# A nanobody against a Shimwellia DUF465 domain-containing protein

The target, a DUF465 domain-containing protein from Shimwellia: MFPDLNHLIPELKDANPRFRALFTRHQNLDREITDLEYIDGRGPCDKDKVAAMKREKLKIKDELYQIMRHAARQPQH

The starting nanobody, numbered sequentially along its chain: QVQLVESGGGLVRPGGSLRLSCAASGSSISGIALGWYRQAPGKQRELVARIYVIGVAYYADSVKGRFTISRDNAKNAVYLQMNSLKPEDTAVYYCNARDFAAPITDYWGQGTQVTVSS

In silico complex, binder last:
Amino acid sequence: MFPDLNHLIPELKDANPRFRALFTRHQNLDREITDLEYIDGRGPCDKDKVAAMKREKLKIKDELYQIMRHAARQPQH
Amino acid sequence: QVQLVESGGGLVRPGGSLRLSCAASGSSISGIALGWYRQAPGKQRELVARIYVIGVAYYADSVKGRFTISRDNAKNAVYLQMNSLKPEDTAVYYCNARDFAAPITDYWGQGTQVTVSS
Repeated sequence: MFPDLNHLIPELKDANPRFRALFTRHQNLDREITDLEYIDGRGPCDKDKVAAMKREKLKIKDELYQIMRHAARQPQH
Repeated sequence: QVQLVESGGGLVRPGGSLRLSCAASGSSISGIALGWYRQAPGKQRELVARIYVIGVAYYADSVKGRFTISRDNAKNAVYLQMNSLKPEDTAVYYCNARDFAAPITDYWGQGTQVTVSS
């Protein structure tokens, strides 16, 4: 997801409840988007609704990125 | 585990309305997608409506503009308002909870009969 920061994900999931909640929500939202896109197994439907869900997913991704950038500036022992 | 119990089914004349309710217990529904399926005799179970966590709702083309799904996280419940009912809406209606955590898990209610007949 963030190639230069991905090494921080396991530690942040363990130590930061906000990060863990956002990460879980991002993964679940991705699966919900897939569900809506391929209801009945015939391909995408309801494009405006899918776009709204994708915008929320991007918003969560941006929040995750900000937490990771902040953690990358903090010394860890 | 989520346990689901439907209510509100019954007999109604064409053009009438019904409101289905589904009470959830065992876990909170606030992080779970909720839906209504139906199965008419001799047909496969079909998705009627689903409401996702952010409040986006899907409707089958056959019910758009007539049915409305809603959720009340505080009451741990999901509803289906059915207006302008037609004989082809006759089916057993099932409440569904779909948890998108890996692995994806479905929970089902026992079903409630809706009959639309003169």

Every structure and outcome here is a computed prediction, not a laboratory measurement.

## CDR2 and CDR3 against the target's helices

Trial 1 made the mutation V56->S in the binder's CDR2, where valine rested against target K49 and M53. It was predicted to impair binding severely. Serine only grazed target E32 and K49, and the binder shifted, its Y52 losing contact with target L36 and M53. A small polar side chain probably covered this partly hydrophobic patch too poorly.

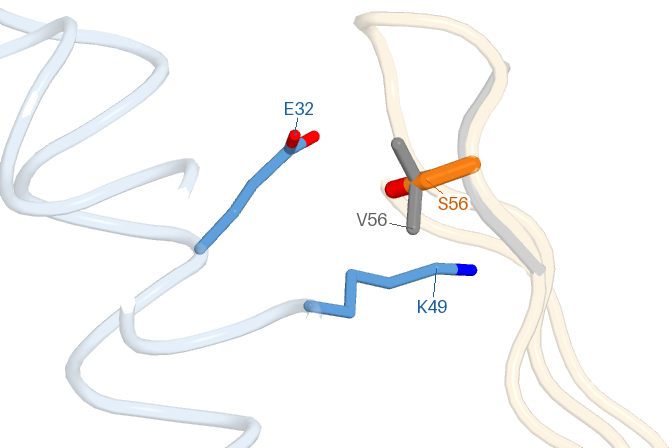
V56->S near target E32 and K49, with the old side chain gray, the new one orange and the target's residues blue. Throughout, dashed lines are the polar contacts of just the one model drawn; some don't hold up in repeat predictions, and the text doesn't count them.

Trial 2 tested R50->Y, replacing a CDR2 arginine that formed a salt bridge with target D35. The variant was a far poorer predicted binder. It could not be placed reliably on the target, so its contacts are unknown, but a neutral ring would be unable to supply the charge that had paired with the aspartate.

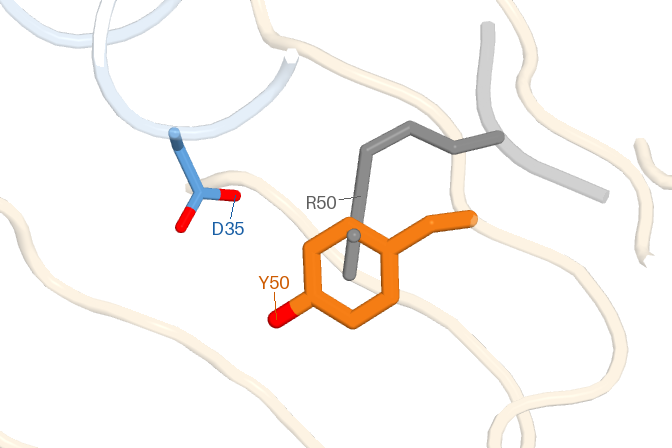
R50->Y shown with target D35.

Trial 3 combined Y52->N/R98->H. In CDR2, Y52 lay against target E32, D35, L36 and M53, with hydrogen bonds to D35 and the L36 backbone; in CDR3, R98 formed a salt bridge with D35. The pair was computed to be strongly unfavorable, and no dependable binding arrangement emerged. Losing either the broad ring or the arginine's charge could have been responsible.

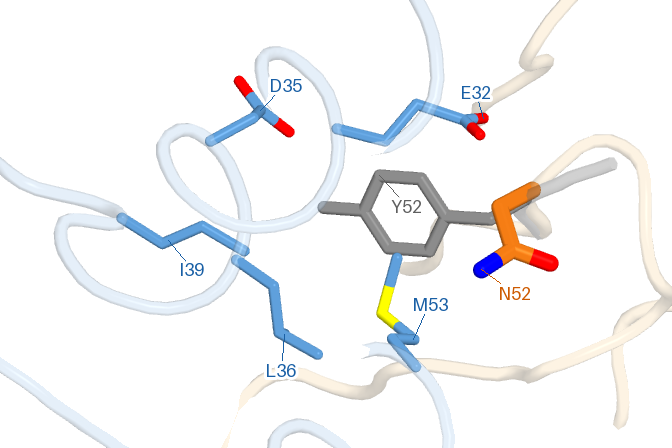
Y52->N laid onto the earlier pose, with target E32, D35, L36, I39 and M53.

Trial 4 introduced F100->K in CDR3. The phenylalanine touched target N28, R31, E32 and D35, and its backbone hydrogen-bonded to R31. The change was predicted to diminish binding. Lysine still touched R31 and made a salt bridge with D35, but the other contacts disappeared and those of CDR2 rearranged. The added charge apparently did not repay the lost nonpolar surface.

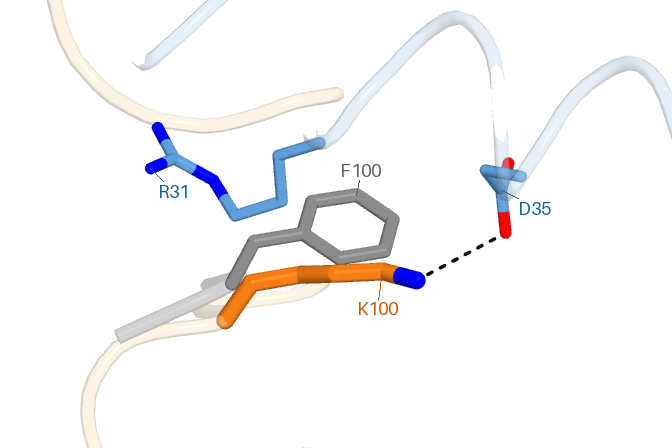
F100->K beside target R31 and D35, with the old binder laid onto the new pose.

## The CDR2 tip and the strand that follows

Trial 5 paired I54->T/V56->W. Binder I54 contacted target M53 and E56, while V56 contacted K49 and M53. The result was a better predicted binder and became the template, the design on which further mutations were made.

In a shifted pose, T54 nestled against target R25, N28, L29 and E32, hydrogen-bonding through its backbone to R25 and E32 and through its hydroxyl to E32. W56 spread across target K49, A52 and M53 and hydrogen-bonded to E56, while binder Y52 let go of L36 and M53. Both new residues combine nonpolar surface with a hydrogen-bond donor, which may suit this mixed surface, but the trial could not divide the credit.

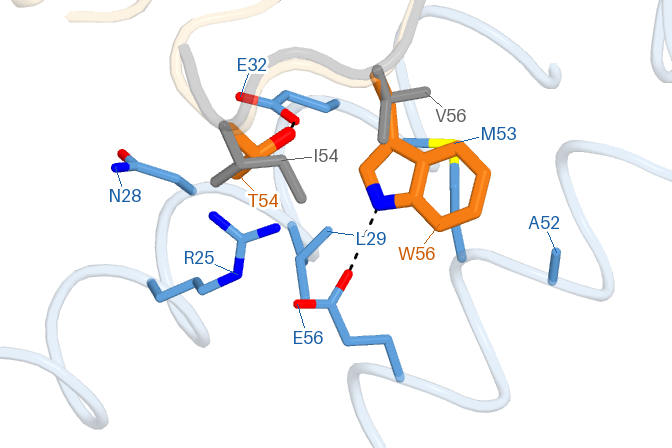
I54->T/V56->W among target R25, N28, L29, E32, A52, M53 and E56, with the old binder laid onto the new pose.

Trial 6 made T54->S, removing a methyl group from the threonine seated against target R25, N28, L29 and E32. This was predicted to be highly damaging. Serine preserved the hydrogen bonds yet packed only against L29. The methyl group probably filled space and steadied the loop in a way that hydrogen bonds alone could not.

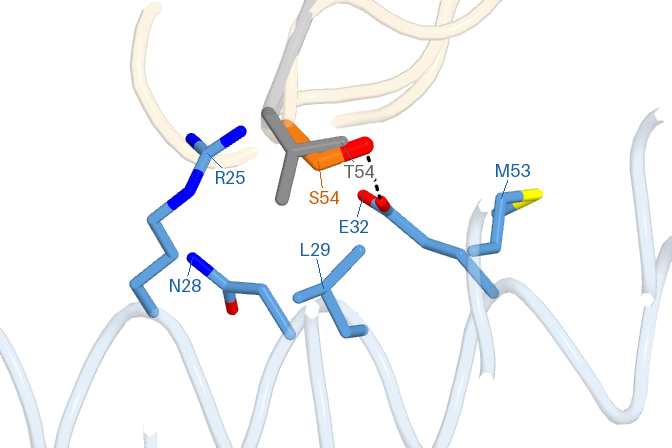
T54->S with target R25, N28, L29, E32 and M53.

Trial 7 tested A57->T at a CDR2 position whose backbone hydrogen-bonded to target K49. The mutation was predicted to improve binding, and T57 joined the template. The same backbone bond persisted with no new contact, so the contacts do not explain the gain. Threonine's preference for an extended backbone may have helped.

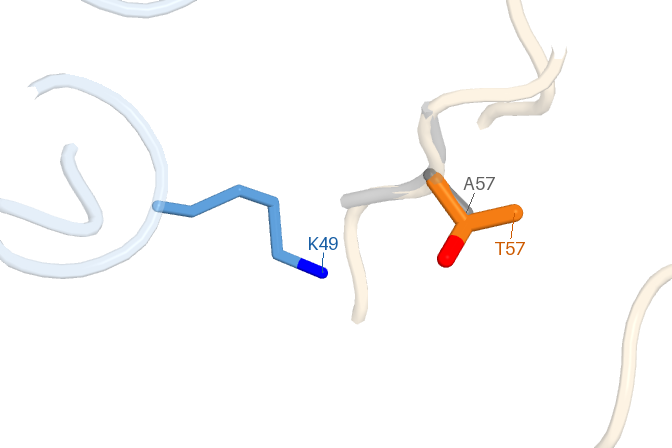
A57->T next to target K49.

## CDR3 beside target R31 and D35

Trial 8 introduced F100->M; in the current template, the phenylalanine lay against target R31 and D35. The mutation was predicted to be tolerated, with essentially no change, and the template kept F100. Methionine touched the same residues and also E32. Taken with the lysine result, this suggested that a sizeable nonpolar side chain mattered more than an aromatic ring.

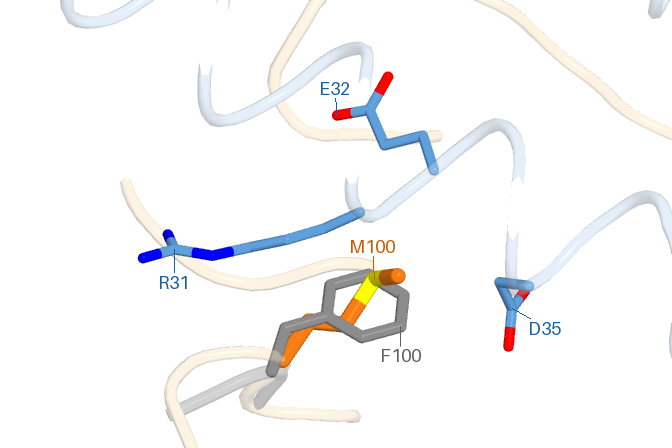
F100->M with target R31, E32 and D35.

Trial 9 made R98->G, removing the binder side chain that paired with target D35. Binding was predicted to diminish sharply. Glycine had no lasting contact with the target, and a regained backbone hydrogen bond from binder F100 to target R31 did not compensate. The lost salt bridge was the likely cause, perhaps compounded by a more flexible loop.

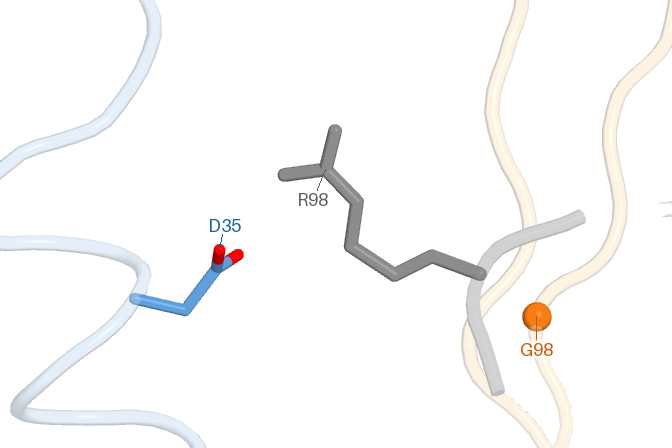
R98->G shown with target D35.

Trial 10 tried R98->Q at the same salt bridge with target D35. The variant was a poorer predicted binder, though the drop was smaller than with glycine. Glutamine only brushed D35. It is polar but shorter than arginine and uncharged, so the position probably needed positive charge within reach of the aspartate.

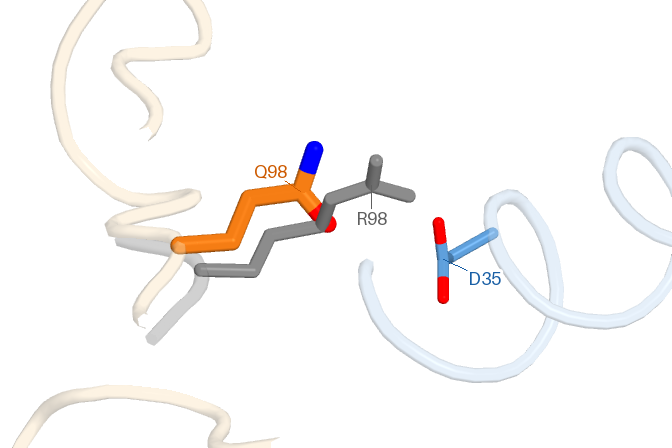
R98->Q shown with target D35.

## CDR1 and the CDR2 contact surface

Trial 11 combined G31->D/W56->V. Binder G31, in CDR1, made no consistent target contact, whereas W56 covered target K49, A52 and M53 and hydrogen-bonded to E56. Together the mutations were computed to be unfavorable. Binder D31 also stayed out of contact, and valine retained K49 and M53 but lost A52 and the bond to E56. Losing the indole is a plausible explanation, although an indirect effect of the aspartate cannot be excluded.

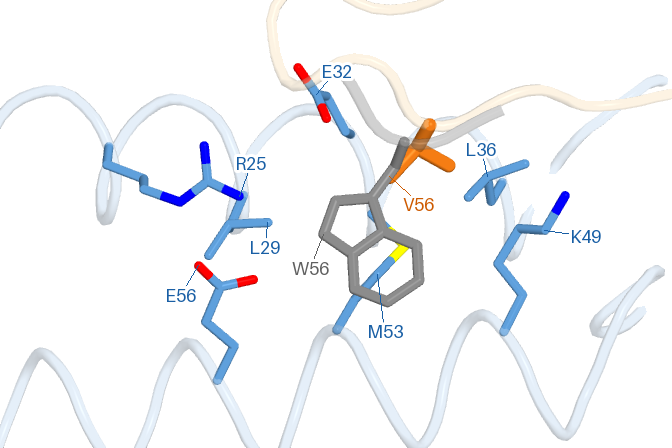
W56->V with target R25, L29, E32, L36, K49, M53 and E56.

Trial 12 tested T54->N, replacing the threonine that packed along target R25, N28, L29 and E32 and hydrogen-bonded to R25 and E32. It was predicted to impair binding greatly. The pose moved, and asparagine gave up these contacts for a hydrogen bond to target E56. Binder W56 lost its own bond to E56, and V53 its backbone bond to E32. The longer amide seemed unable to fit threonine's site.

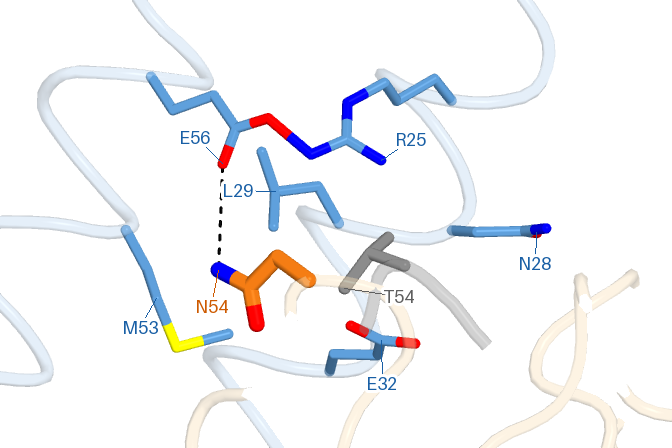
T54->N with target R25, N28, L29, E32, M53 and E56.

Trial 13 introduced Y52->Q, where the binder's tyrosine leaned on target E32 and D35 and hydrogen-bonded to D35. This gave a much poorer predicted binder, with no trustworthy placement on the target. Glutamine can donate hydrogen bonds, so the tyrosine's rigid ring and the reach of its hydroxyl were probably what it failed to replace.

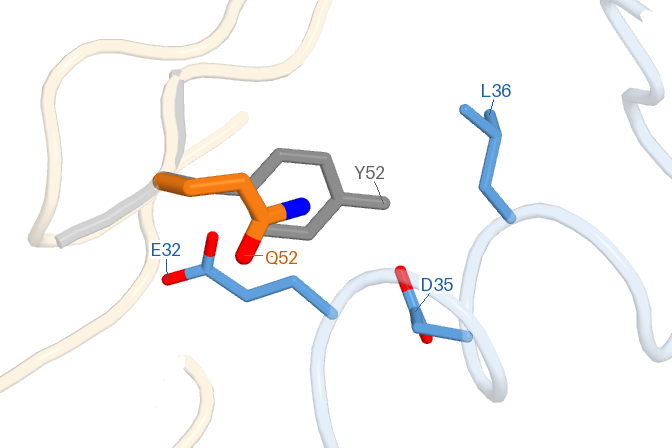
Y52->Q laid onto the earlier pose, with target E32, D35 and L36.

Trial 14 made Y58->D toward the end of CDR2, where tyrosine rested on target L36. The mutation was predicted to be damaging. Aspartate still touched L36 but brought its negative charge close to D46 in a target loop. Repulsion likely outweighed the gains elsewhere, which included a salt bridge from binder R98 to target D40.

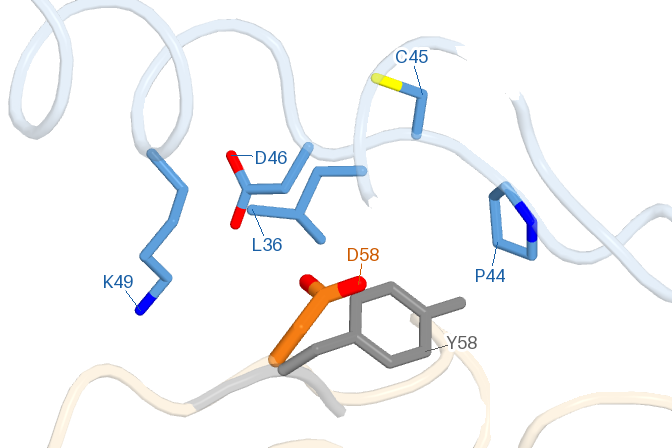
Y58->D with target L36, P44, C45, D46 and K49.

Trial 15 paired T54->D/R98->K. Binder T54 occupied its site at target R25, N28, L29 and E32, and R98 was bridged to D35. The combination was computed to be very unfavorable. Lysine maintained the salt bridge, whereas aspartate lost threonine's contacts and sat near the similarly charged E32. That points toward the aspartate, but neither mutation was tested alone.

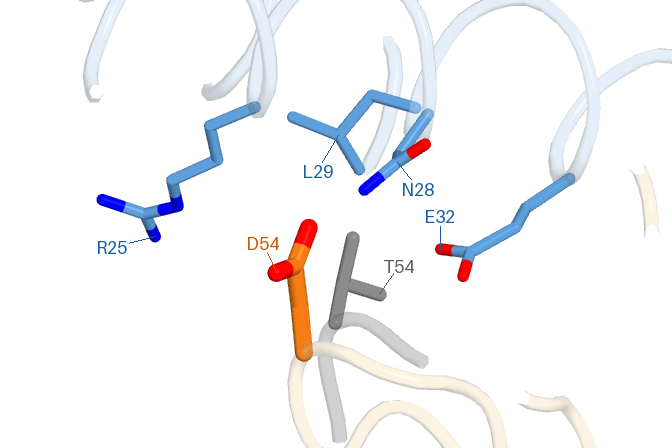
T54->D with target R25, N28, L29 and E32.

Trial 16 restored the starting residue with T54->I, exchanging the hydroxyl that bonded to target E32 for hydrocarbon. Predicted binding diminished steeply. Isoleucine kept the backbone bonds to target R25 and E32 and packed against N28, L29, E32 and M53, but the side-chain bond was gone. Binder W56 also lost its hold on target A52 and E56, and T57 its bond to K49. Across the variants at this position, the site appeared to need threonine's hydroxyl, methyl group and compact size together.

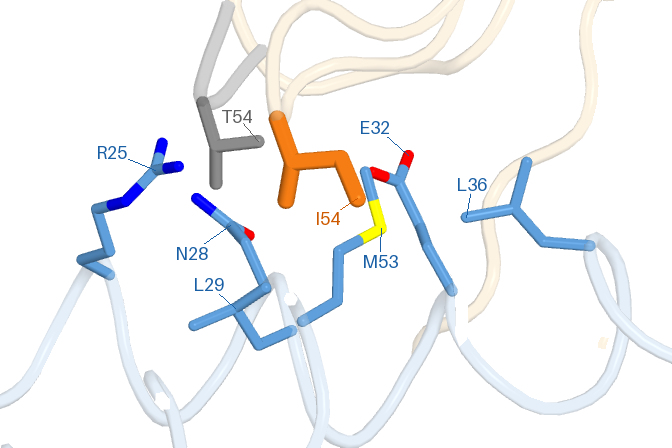
T54->I with target R25, N28, L29, E32, L36 and M53.

Trial 17 tested Y58->P, replacing the binder tyrosine that lay on target L36. The mutation was predicted to boost binding and was kept. Proline touched target L36, D46 and K49. Binder Y59 gained a backbone hydrogen bond to D46, framework K64 packed against D46, and Y52 regained target M53. A compact, uncharged ring probably let this stretch settle against the target loop without the repulsion that aspartate brought.

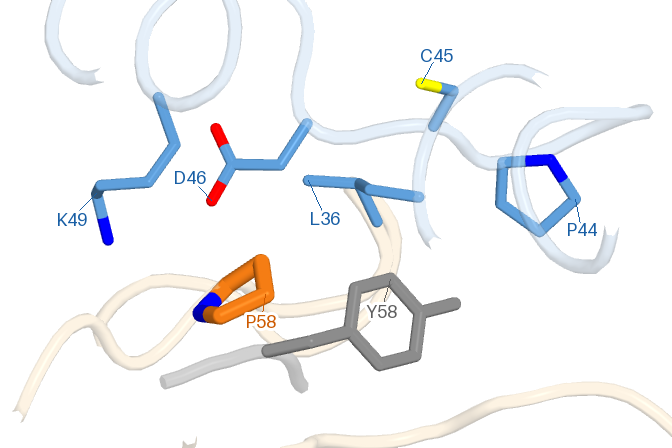
Y58->P with target L36, P44, C45, D46 and K49.

## The assembled interface

The best design carried I54->T/V56->W/A57->T/Y58->P, all in CDR2. It was a far better predicted binder than the starting nanobody, and its interface was modelled with confidence.

Its sequence: QVQLVESGGGLVRPGGSLRLSCAASGSSISGIALGWYRQAPGKQRELVARIYVTGWTPYADSVKGRFTISRDNAKNAVYLQMNSLKPEDTAVYYCNARDFAAPITDYWGQGTQVTVSS

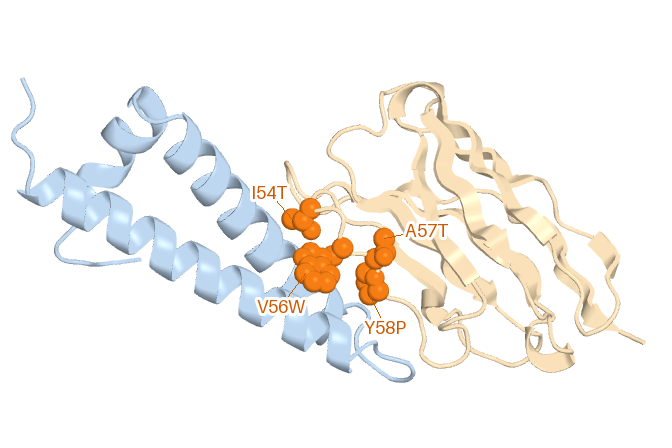
The final complex, with the target pale blue, the binder pale orange and the side chains that differ from the start as orange spheres.

## What the target wants from a binder

The predictions favor surrounding target D35 with arginines at binder positions 50 and 98 and a tyrosine at 52. In the final model R98 also reached target D40. Uncharged replacements at 50 and 98 fared poorly, as did glutamine at 52; lysine at 98 remains unresolved.

At the CDR2 tip, they favor threonine at 54 to pack against the target helix and hydrogen-bond to E32. Serine, asparagine and isoleucine were all much poorer substitutes. Position 56 appears to need nonpolar bulk over target K49 and M53, with tryptophan also reaching E56, although its benefit was never isolated.

Further along, the predictions favor threonine at 57 and proline at 58, with binder Y59 and K64 engaging target D46. At binder position 100, phenylalanine or methionine suits the surface by target R31 and D35 better than lysine does. The changes to avoid are those that remove positive charge near D35, strip nonpolar surface from 56 or 100, or put an acidic side chain beside target D46 or, probably, E32.